The target is a DUF402 domain-containing protein from Gemmatimonadota.

Target sequence: MPQVEVRYRRPPDRLDVFVQDLVVDRSDIKVTLHDPSTVGTTVKVGDRVIFEPDAPIVWFVFPGGWYDVGRFHLEDGTFTGYYVNLIAPPLLEARTWTMVDLCLDLWIDRDGRFRVLDQDEFDEAVDRHWIDPATARRARRELDRLVSELRAGKFPPDWMVEFDLERARGLRARDDLASGSDW

Starting nanobody, numbered sequentially along the chain like the target: QVQLVESGGGLVQAGDSLRLSCAASGRTFGIDALAWFRQAPGKEREFVAAISRSGRNMYYADSVRGRFTISKDNAKNTVNLRMNSLKSEDTAIYYCAAAKLTPVRPGRYDPEPLYWGQGTQVTVSS

Predicted structure:
């Protein structure tokens, strides 16, 4: 199975690198499977557990896009929601991808309810000049567009909802990248 | 309990490479990652790099980005830190640590060290 090294730059002080399985490689979308994710601890939003150690994640990455989307699960594969990271448009080289985290995130639960996360982290990054003002304004506009689409019932789109964990694992098990016509 | 034994430290010249190794034994419960920290004279111990149990997630301080690579050898039960393009400011005692990964948010994790090795000295001369 083709693997990609996802290099996630976290201003100001970190680089995180995740080796993931590439399951869709199209000009308009890339999809990876991080399975097991091996992150080691339970993650919550509010009182609700959204992610457990070793839980699988399906990631949707958009060439030229200002966000990526993770389909999140518990360890047993139970779907919990979507995690959206605002990023600068990624550099998508063949097996080495670079994302720059803009410190602004959105959580969408199974019921379609959502909340904006990390607003204080974003504000600090802007105040400290870790994110330049034009990039910060663009990230805010992209978030506002997503929120508008969420309120209109247009996000996540049906094709993303249908691309579930079973499909991603099935593609990995066949050791094939999905064709552009059939996924 | 976990025991951690570092090796590979030494005296090198700026621009050289060096490989540190950490042999881990007895590790199991509650440990998400193995990590390297370092302490320069007169400074506090600082995070350098960490690698998850699977060896597929790697975490780096930005100060070592592009120069240091952490890897895991499951056959030897060791974690390695390959240090390239060494600078005098890399001079420090390097500590292996067994750590819990604490999420700051999904996708960003800070290592919380639970157990430490004895350390190995790296000295980079000009």
């Amino acid at each position: 199975m083709p693997q990609v090294e996802v290099r996630y730059r976290r201003p100001p002080d970190r680089l995180d690198v995740f080796v993931q399985d590439l399951v869709v490689d199209r000009s308009d979308i890339k999809v990876t499977l991080h399975d097991p994710s091996t992150v080691g601890t339970t993650v919550k939003v509010g009182d609700r557990v959204i992610f457990e150690p070793d839980a699988p994640i399906v990631w949707f990455v958009f060439p030229g896009g200002w966000y990526d989307v993770g389909r999140f699960h518990l360890e047993d594969g139970t779907f919990t929601g979507y995690y959206v990271n605002l990023i600068a448009p990624p550099l998508l080289e063949a097996r080495t991808w670079t994302m720059v985290d803009l410190c602004l995130d959105l959580w969408i639960d199974r019921d379609g309810r959502f909340r904006v996360l990390d607003q204080d982290e974003f504000d600090e990054a802007v105040d400290r000049h870790w994110i330049d003002p034009a990039t910060a304004r663009r990230a805010r506009r992209e978030l506002d567009r997503l929120v508008s689409e969420l309120r209109a019932g247009k996000f996540p789109p049906d094709w993303m909802v249908e691309f579930d964990l079973e499909r991603a694992r099935g593609l990995r098990a066949r050791d094939d990248l999905a064709s552009g016509s059939d996924w | 309990q976990v025991q951690l034994v570092e090796s590979g430290g030494g005296l090198v010249q700026a621009g050289d490479s060096l490989r540190l190794s950490c042999a881990a034994s007895g590790r199991t419960f509650g440990i998400d990652a193995l990590a390297w920290f370092r302490q320069a004279p007169g400074k506090e111990r600082e995070f350098v790099a960490a690698i998850s149990r699977s060896g597929r997630n790697m975490y780096y301080a930005d100060s070592v980005r592009g120069r240091f690579t952490i890897s895991k050898d499951n056959a030897k039960n060791t974690v390695n830190l390959r240090m390239n393009s060494l600078k005098s400011e890399d001079t420090a005692i390097y500590y292996c640590a067994a750590a819990k990964l604490t999420p700051v948010r999904p996708g960003r994790y800070d290592p919380e060290p639970l157990y430490w090795g004895q350390g190995t000295q790296v000295t980079v001369s000009s």

All structures and binding effects described here are inferred by computation, not observed in experiments.

What happens when Thr102 in the nanobody's CDR3 loop changes to Val?

Result: The substitution is predicted to be helpful. Neither side chain holds a steady contact with the target, and nanobody Ser54 loses its hydrogen bond to target Thr38, so the contacts do not explain the gain. This candidate becomes the template, the best design so far, on which further substitutions are made.

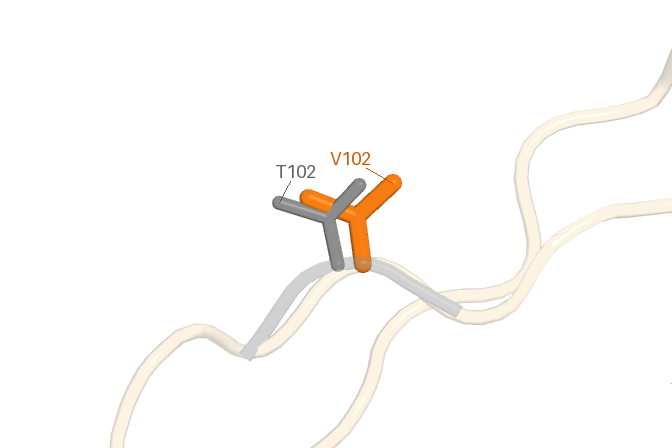
Thr102 to Val, with no target residue near enough to draw; close-ups show the old side chain in gray, the new in orange and target residues in blue. In every panel, a dashed line is a polar contact in that particular model; a bond that most other predictions lack is treated as absent in the text.

What comes of combining Asp32 to Asn in CDR1 with Leu101 to Phe and Gly107 to Leu in CDR3?

Result: The set is predicted to be harmless, but no improvement, so the template stays. Asn32 hydrogen-bonds to the backbone of target Gly40, where Asp only packed, and Phe101, like Leu, merely grazes the target. Leu107 keeps the backbone hydrogen bond to target Arg10 and adds packing against target Trp59, Phe72 and Tyr83. Gains and costs may cancel, but they cannot be separated here.

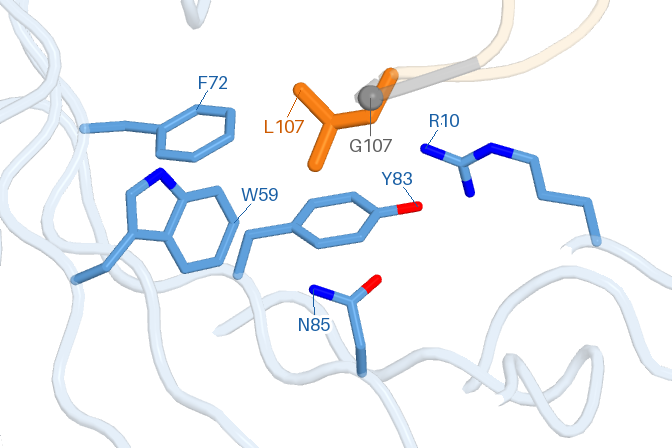
Gly107 to Leu, with target Arg10, Trp59, Phe72, Tyr83 and Asn85.

How does Asp32 to Thr fare in CDR1?

Result: By the model, this candidate is less likely to bind, and it is dropped. Asp32 rests against target Gly40, whereas Thr makes no lasting contact. The branched side chain may fit this spot less well, and contacts gained elsewhere do not compensate.

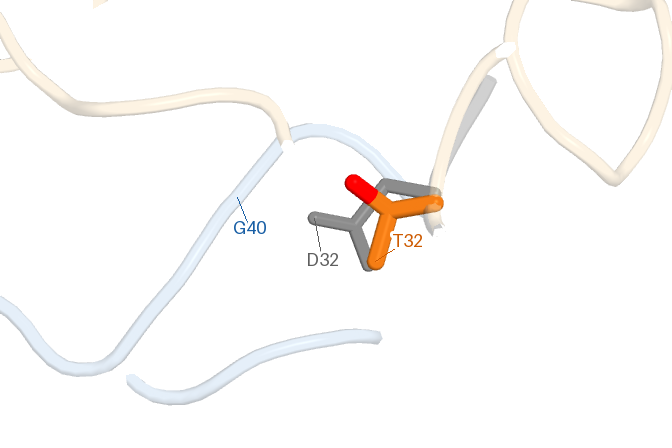
Asp32 to Thr, with target Gly40.

What does Arg56 to His do in CDR2?

Result: It is predicted to be very harmful and is not kept. His retains the backbone pairing and packing with target Val19, but loses Arg's additional hydrogen bond to that backbone and its salt bridge with target Asp21. A short, mostly neutral ring may be a poor substitute for a flexible, positive chain here, though the lost bonds need not be the whole cause.

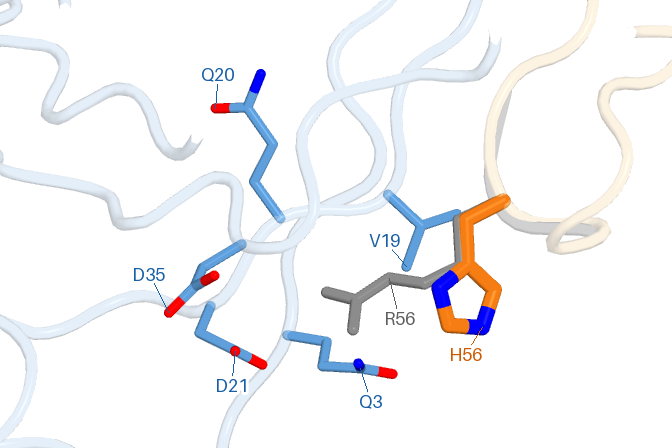
Arg56 to His, with target Gln3, Val19, Gln20, Asp21 and Asp35.

What is the effect of Tyr59 to Asn in CDR2?

Result: The candidate is far less likely to bind, by the model, and the template stands. Tyr59 lies against target Asp16 and Phe18, while the Asn version cannot be placed on the target with confidence. A small polar amide probably cannot cover the surface that the ring does.

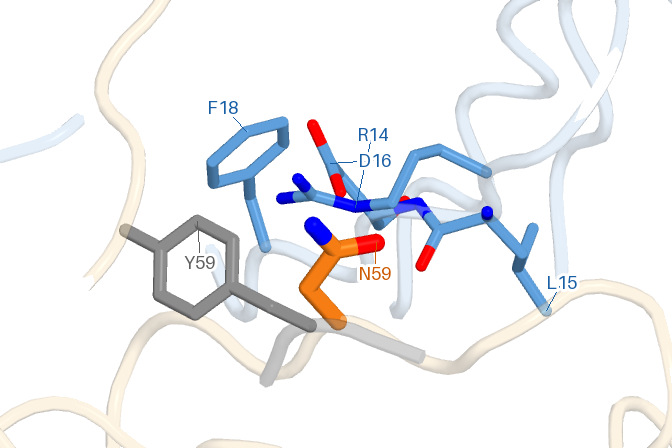
Tyr59 to Asn, laid onto the earlier design's pose, with target Arg14, Leu15, Asp16 and Phe18.

How do Arg56 to Phe in CDR2, and Pro106 to His and Gly107 to Asp in CDR3, act together?

Result: They are predicted to be strongly harmful and are discarded. No reliable pose emerges. In the template, Arg56 engages target Val19 and Asp21, Pro106 sits against target Val43, Phe72 and Tyr83, and Gly107 bonds through its backbone to target Arg10. Losing a positive charge or bringing polar groups to a hydrophobic patch could each hurt, but no single substitution can be blamed.

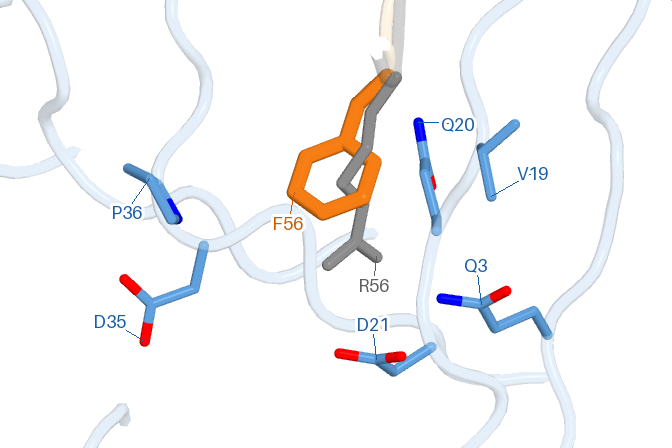
Arg56 to Phe, laid onto the earlier design's pose, with target Gln3, Val19, Gln20, Asp21, Asp35 and Pro36.

What follows from Met58 to Val in CDR2?

Result: Binding becomes much less likely, by the model, so Met stays. Met58 pairs its backbone with target Val17 and packs against that residue, as when a strand joins the edge of a sheet. With Val, the placement of the nanobody is uncertain. Val suits strands in general, so the trouble may be its shorter reach or branched shape.

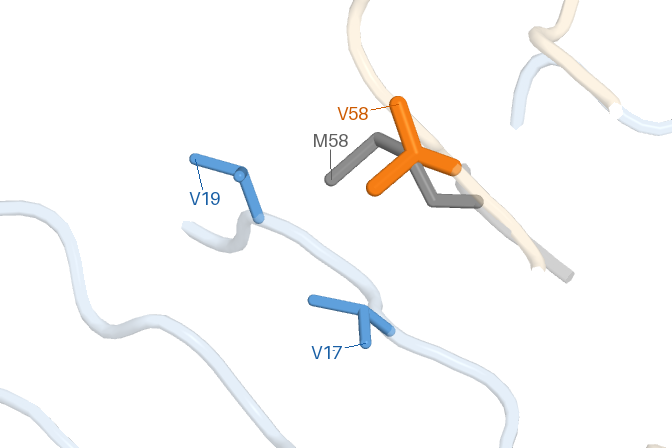
Met58 to Val, with target Val17 and Val19.

What happens with Arg105 to Gln in CDR3?

Result: This substitution is predicted to be highly harmful, leaving the template unchanged. Arg105 forms salt bridges with target Asp101, Asp105 and Glu121, while neutral Gln only brushes this acidic cluster. Attraction to the cluster appears to far outweigh any repulsion from nearby target Arg10.

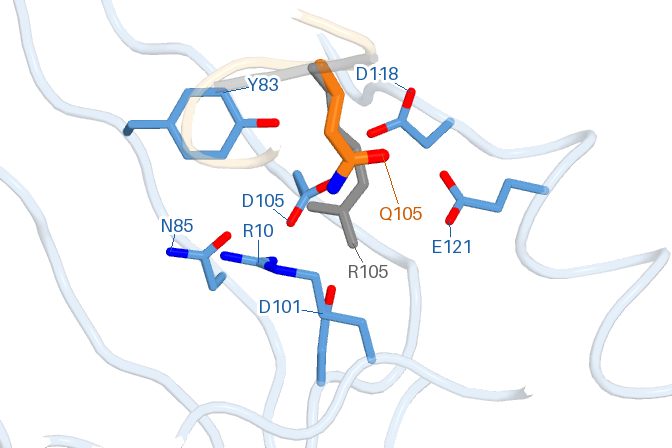
Arg105 to Gln, with target Arg10, Tyr83, Asn85, Asp101, Asp105, Asp118 and Glu121.

How does the design respond to Pro106 to Ile in CDR3?

Result: By the model it is more likely to bind, and this candidate becomes the template. Pro packs against target Val43, Phe72 and Tyr83. Ile keeps the aromatic partners, reaches target Ile50 and makes a backbone hydrogen bond to target Tyr83. It plausibly fills the hydrophobic patch better, and unlike Pro it has a backbone NH to donate. Nanobody Arg105 and Arg108 also gain salt bridges, to target Asp118 and Asp13 respectively.

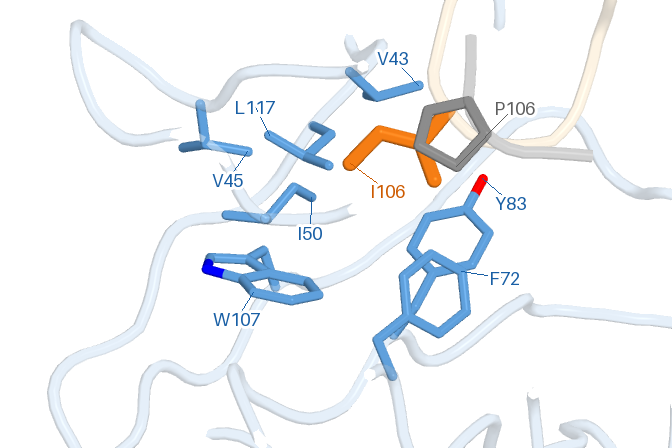
Pro106 to Ile, with target Val43, Val45, Ile50, Phe72, Tyr83, Trp107 and Leu117.

What does Leu34 to Ile do in CDR1?

Result: The swap is predicted to be harmless, without benefit, and is not carried forward. Neither residue steadily touches the target, consistent with little effect from exchanging similar hydrophobic side chains.

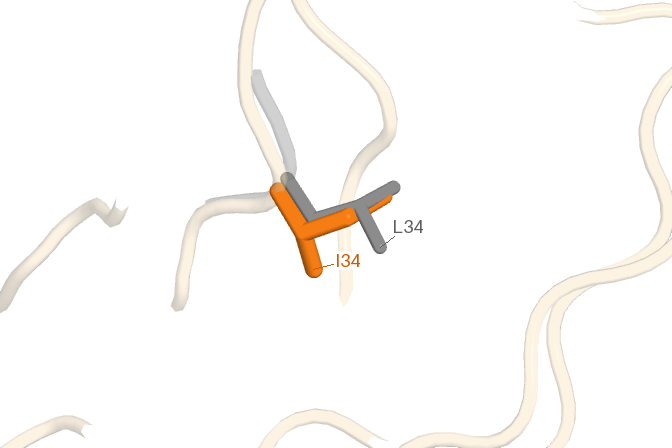
Leu34 to Ile, with no target residue near enough to draw.

What comes of Ser52 to Asn in CDR2, together with Pro103 to Ala and Tyr109 to Trp in CDR3?

Result: The combination is predicted to be helpful, and the whole set enters the template. Asn52 hydrogen-bonds to the backbone of target Thr38, which Ser hardly reaches. Ala103 trades Pro's packing on target Thr41 and Val43 for a backbone hydrogen bond to Thr41. Trp109 keeps Tyr's backbone bond to target Arg14 and its packing on target Val39 and Val43. It also covers target Gly40 and Phe51 and bonds to the backbone of target Thr41. A closer fit to this target loop may explain the gain, but the credit cannot be divided.

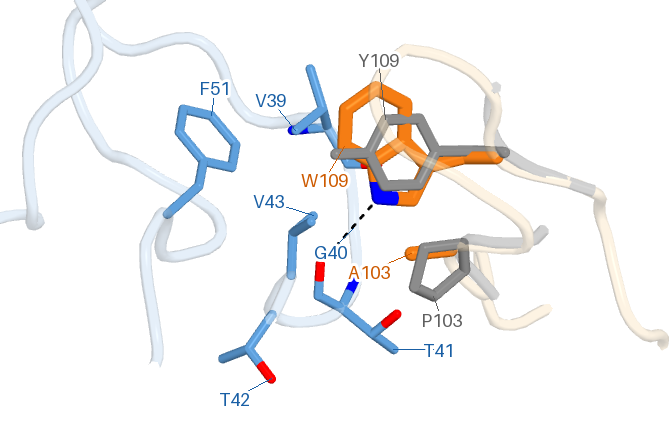
Tyr109 to Trp and Pro103 to Ala, with target Val39, Gly40, Thr41, Thr42, Val43 and Phe51.

How does Tyr59 to Phe fare in CDR2?

Result: By the model, binding is about as likely as before, and Tyr stays. Phe still lies against target Asp16 and Phe18 and also meets target Arg14, while nanobody Ile106 and Trp109 shed some contacts. Taken with the Asn candidate, this suggests that the ring matters and the hydroxyl is dispensable.

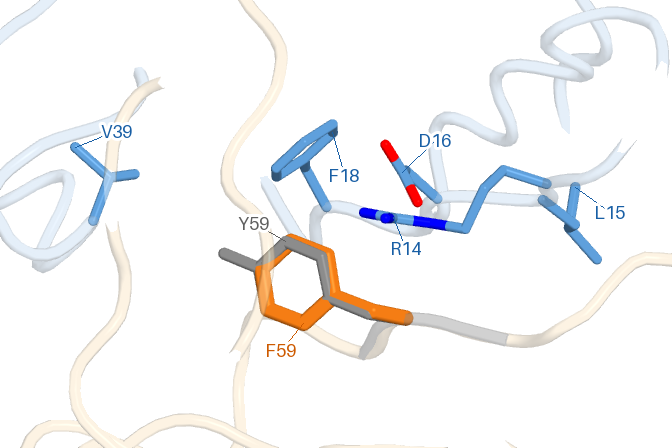
Tyr59 to Phe, with target Arg14, Leu15, Asp16, Phe18 and Val39.

What is the effect of Val102 to Phe in CDR3?

Result: It is predicted to be harmful, so Val remains. Both side chains only skim target Thr41. However, neighboring Leu101 loses its packing on target Val39 and its backbone pairing with target Thr41, and nanobody Trp109 leaves target Gly40. The bulky ring may unsettle the CDR3 loop.

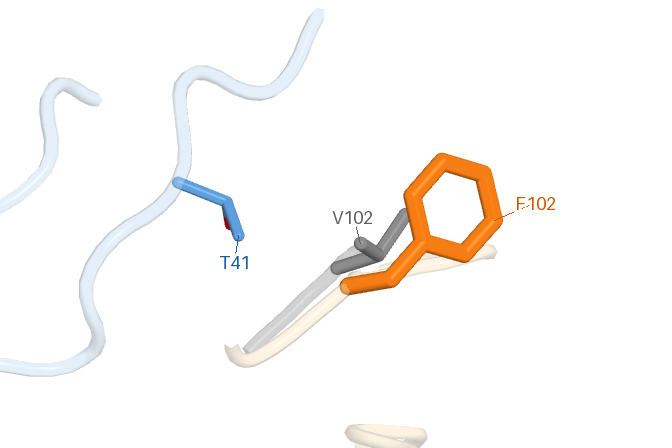
Val102 to Phe, with target Thr41.

What happens when Arg56 to Val in CDR2 joins Leu101 to Tyr and Arg105 to Ser in CDR3?

Result: This candidate is much less likely to bind, by the model, and is set aside. It has no dependable pose. The replaced residues hold target Val19 and Asp21 (Arg56), target Val39 and Thr41 (Leu101), and the acidic cluster (Arg105). The Gln candidate suggests that losing Arg105 could be enough, although the other substitutions may contribute.

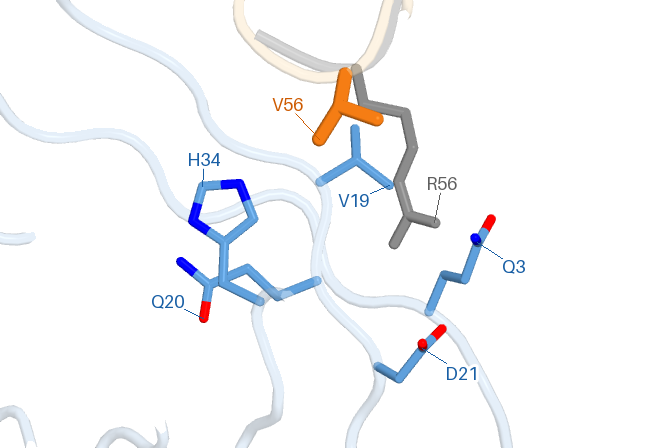
Arg56 to Val, laid onto the earlier design's pose, with target Gln3, Val19, Gln20, Asp21 and His34.

What does Arg56 to Lys do in CDR2?

Result: The substitution is predicted to be harmless but no better, and Arg is retained. Lys keeps the backbone pairing and packing with target Val19, yet loses the extra hydrogen bond and the salt bridge to target Asp21, just as His does. Those bonds therefore seem dispensable. What Lys shares with Arg, length, flexibility and positive charge, may matter more.

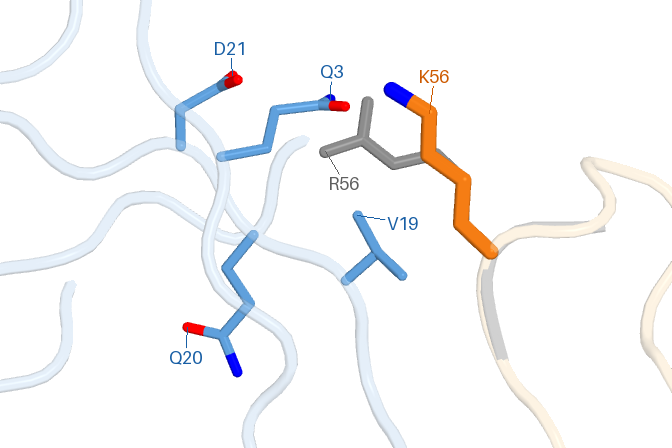
Arg56 to Lys, with target Gln3, Val19, Gln20 and Asp21.

What follows from Arg56 to Pro in CDR2?

Result: The model makes this candidate less likely to bind, and the template holds. Pro still packs on target Val19 but loses the hydrogen bonds to it and the salt bridge to target Asp21. Nanobody Tyr59 also slips off target Phe18. Pro's rigid ring and missing NH probably disturb the backbone pairing, though the contacts do not explain why His costs more.

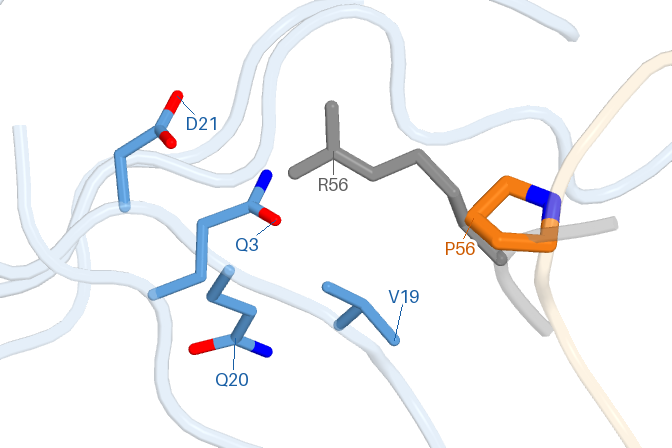
Arg56 to Pro, with target Gln3, Val19, Gln20 and Asp21.

How does the design respond to Arg108 to Asp in CDR3?

Result: The charge reversal is predicted to be severely harmful and is rejected. Arg108 forms a salt bridge with target Asp13 and packs against target Arg14 despite their like charges. With Asp, the model finds no trustworthy pose. The short acid probably forfeits that packing and repels target Asp13.

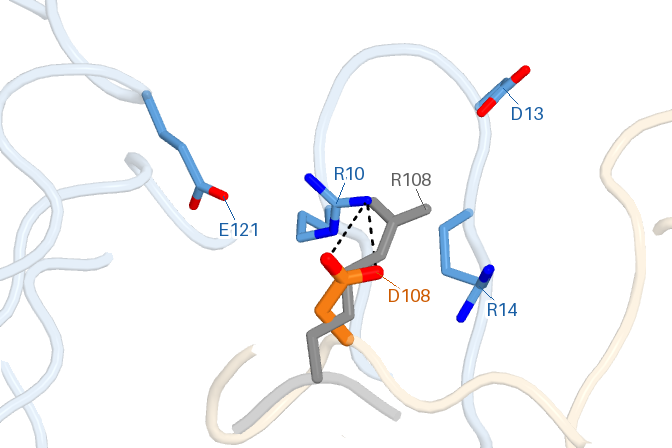
Arg108 to Asp, with target Arg10, Asp13, Arg14 and Glu121.

The best design overall carries Ser52 to Asn, Thr102 to Val, Pro103 to Ala, Pro106 to Ile and Tyr109 to Trp. By the model, it is far more likely to bind than the starting nanobody, and its interface is predicted with confidence.

Final sequence: QVQLVESGGGLVQAGDSLRLSCAASGRTFGIDALAWFRQAPGKEREFVAAINRSGRNMYYADSVRGRFTISKDNAKNTVNLRMNSLKSEDTAIYYCAAAKLVAVRIGRWDPEPLYWGQGTQVTVSS

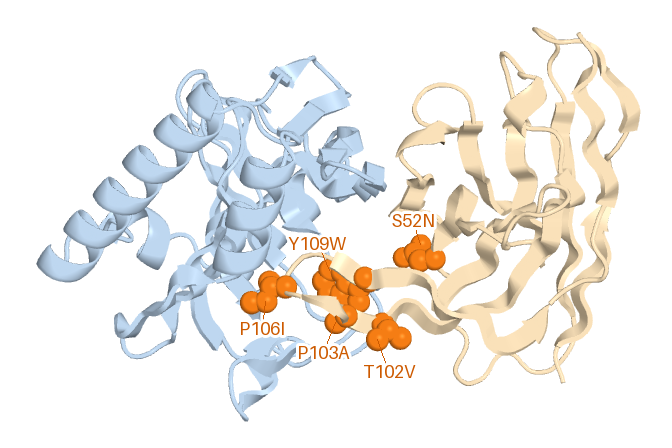
The whole final complex, with the target in pale blue, the nanobody in pale orange and the side chains that differ from the start as orange spheres.

The predictions favor a binder that pairs its backbone with the target stretch from Asp13 to Val19, through nanobody positions 56, 58, 60 and 62. Along this edge they prefer a long, positive Arg or Lys at 56, Met over Val at 58, and an aromatic ring at 59 against target Asp16 and Phe18.

In CDR3, they favor Arg105 facing target Asp101, Asp118 and Glu121, and Arg108 beside target Asp13. Position 106 does best with hydrophobic Ile, which in the final design nestles among target Val43, Ile50, Phe72, Tyr83, Trp107 and Leu117. Asn52, Ala103 and Trp109 are favored as a group for gripping the target loop from Thr38 to Thr41, with Val alongside at nanobody position 102.

On the nanobody, the predictions argue against Thr at 32, His or Pro at 56, Asn at 59, Phe at 102, neutralizing Arg105 and reversing the charge of Arg108.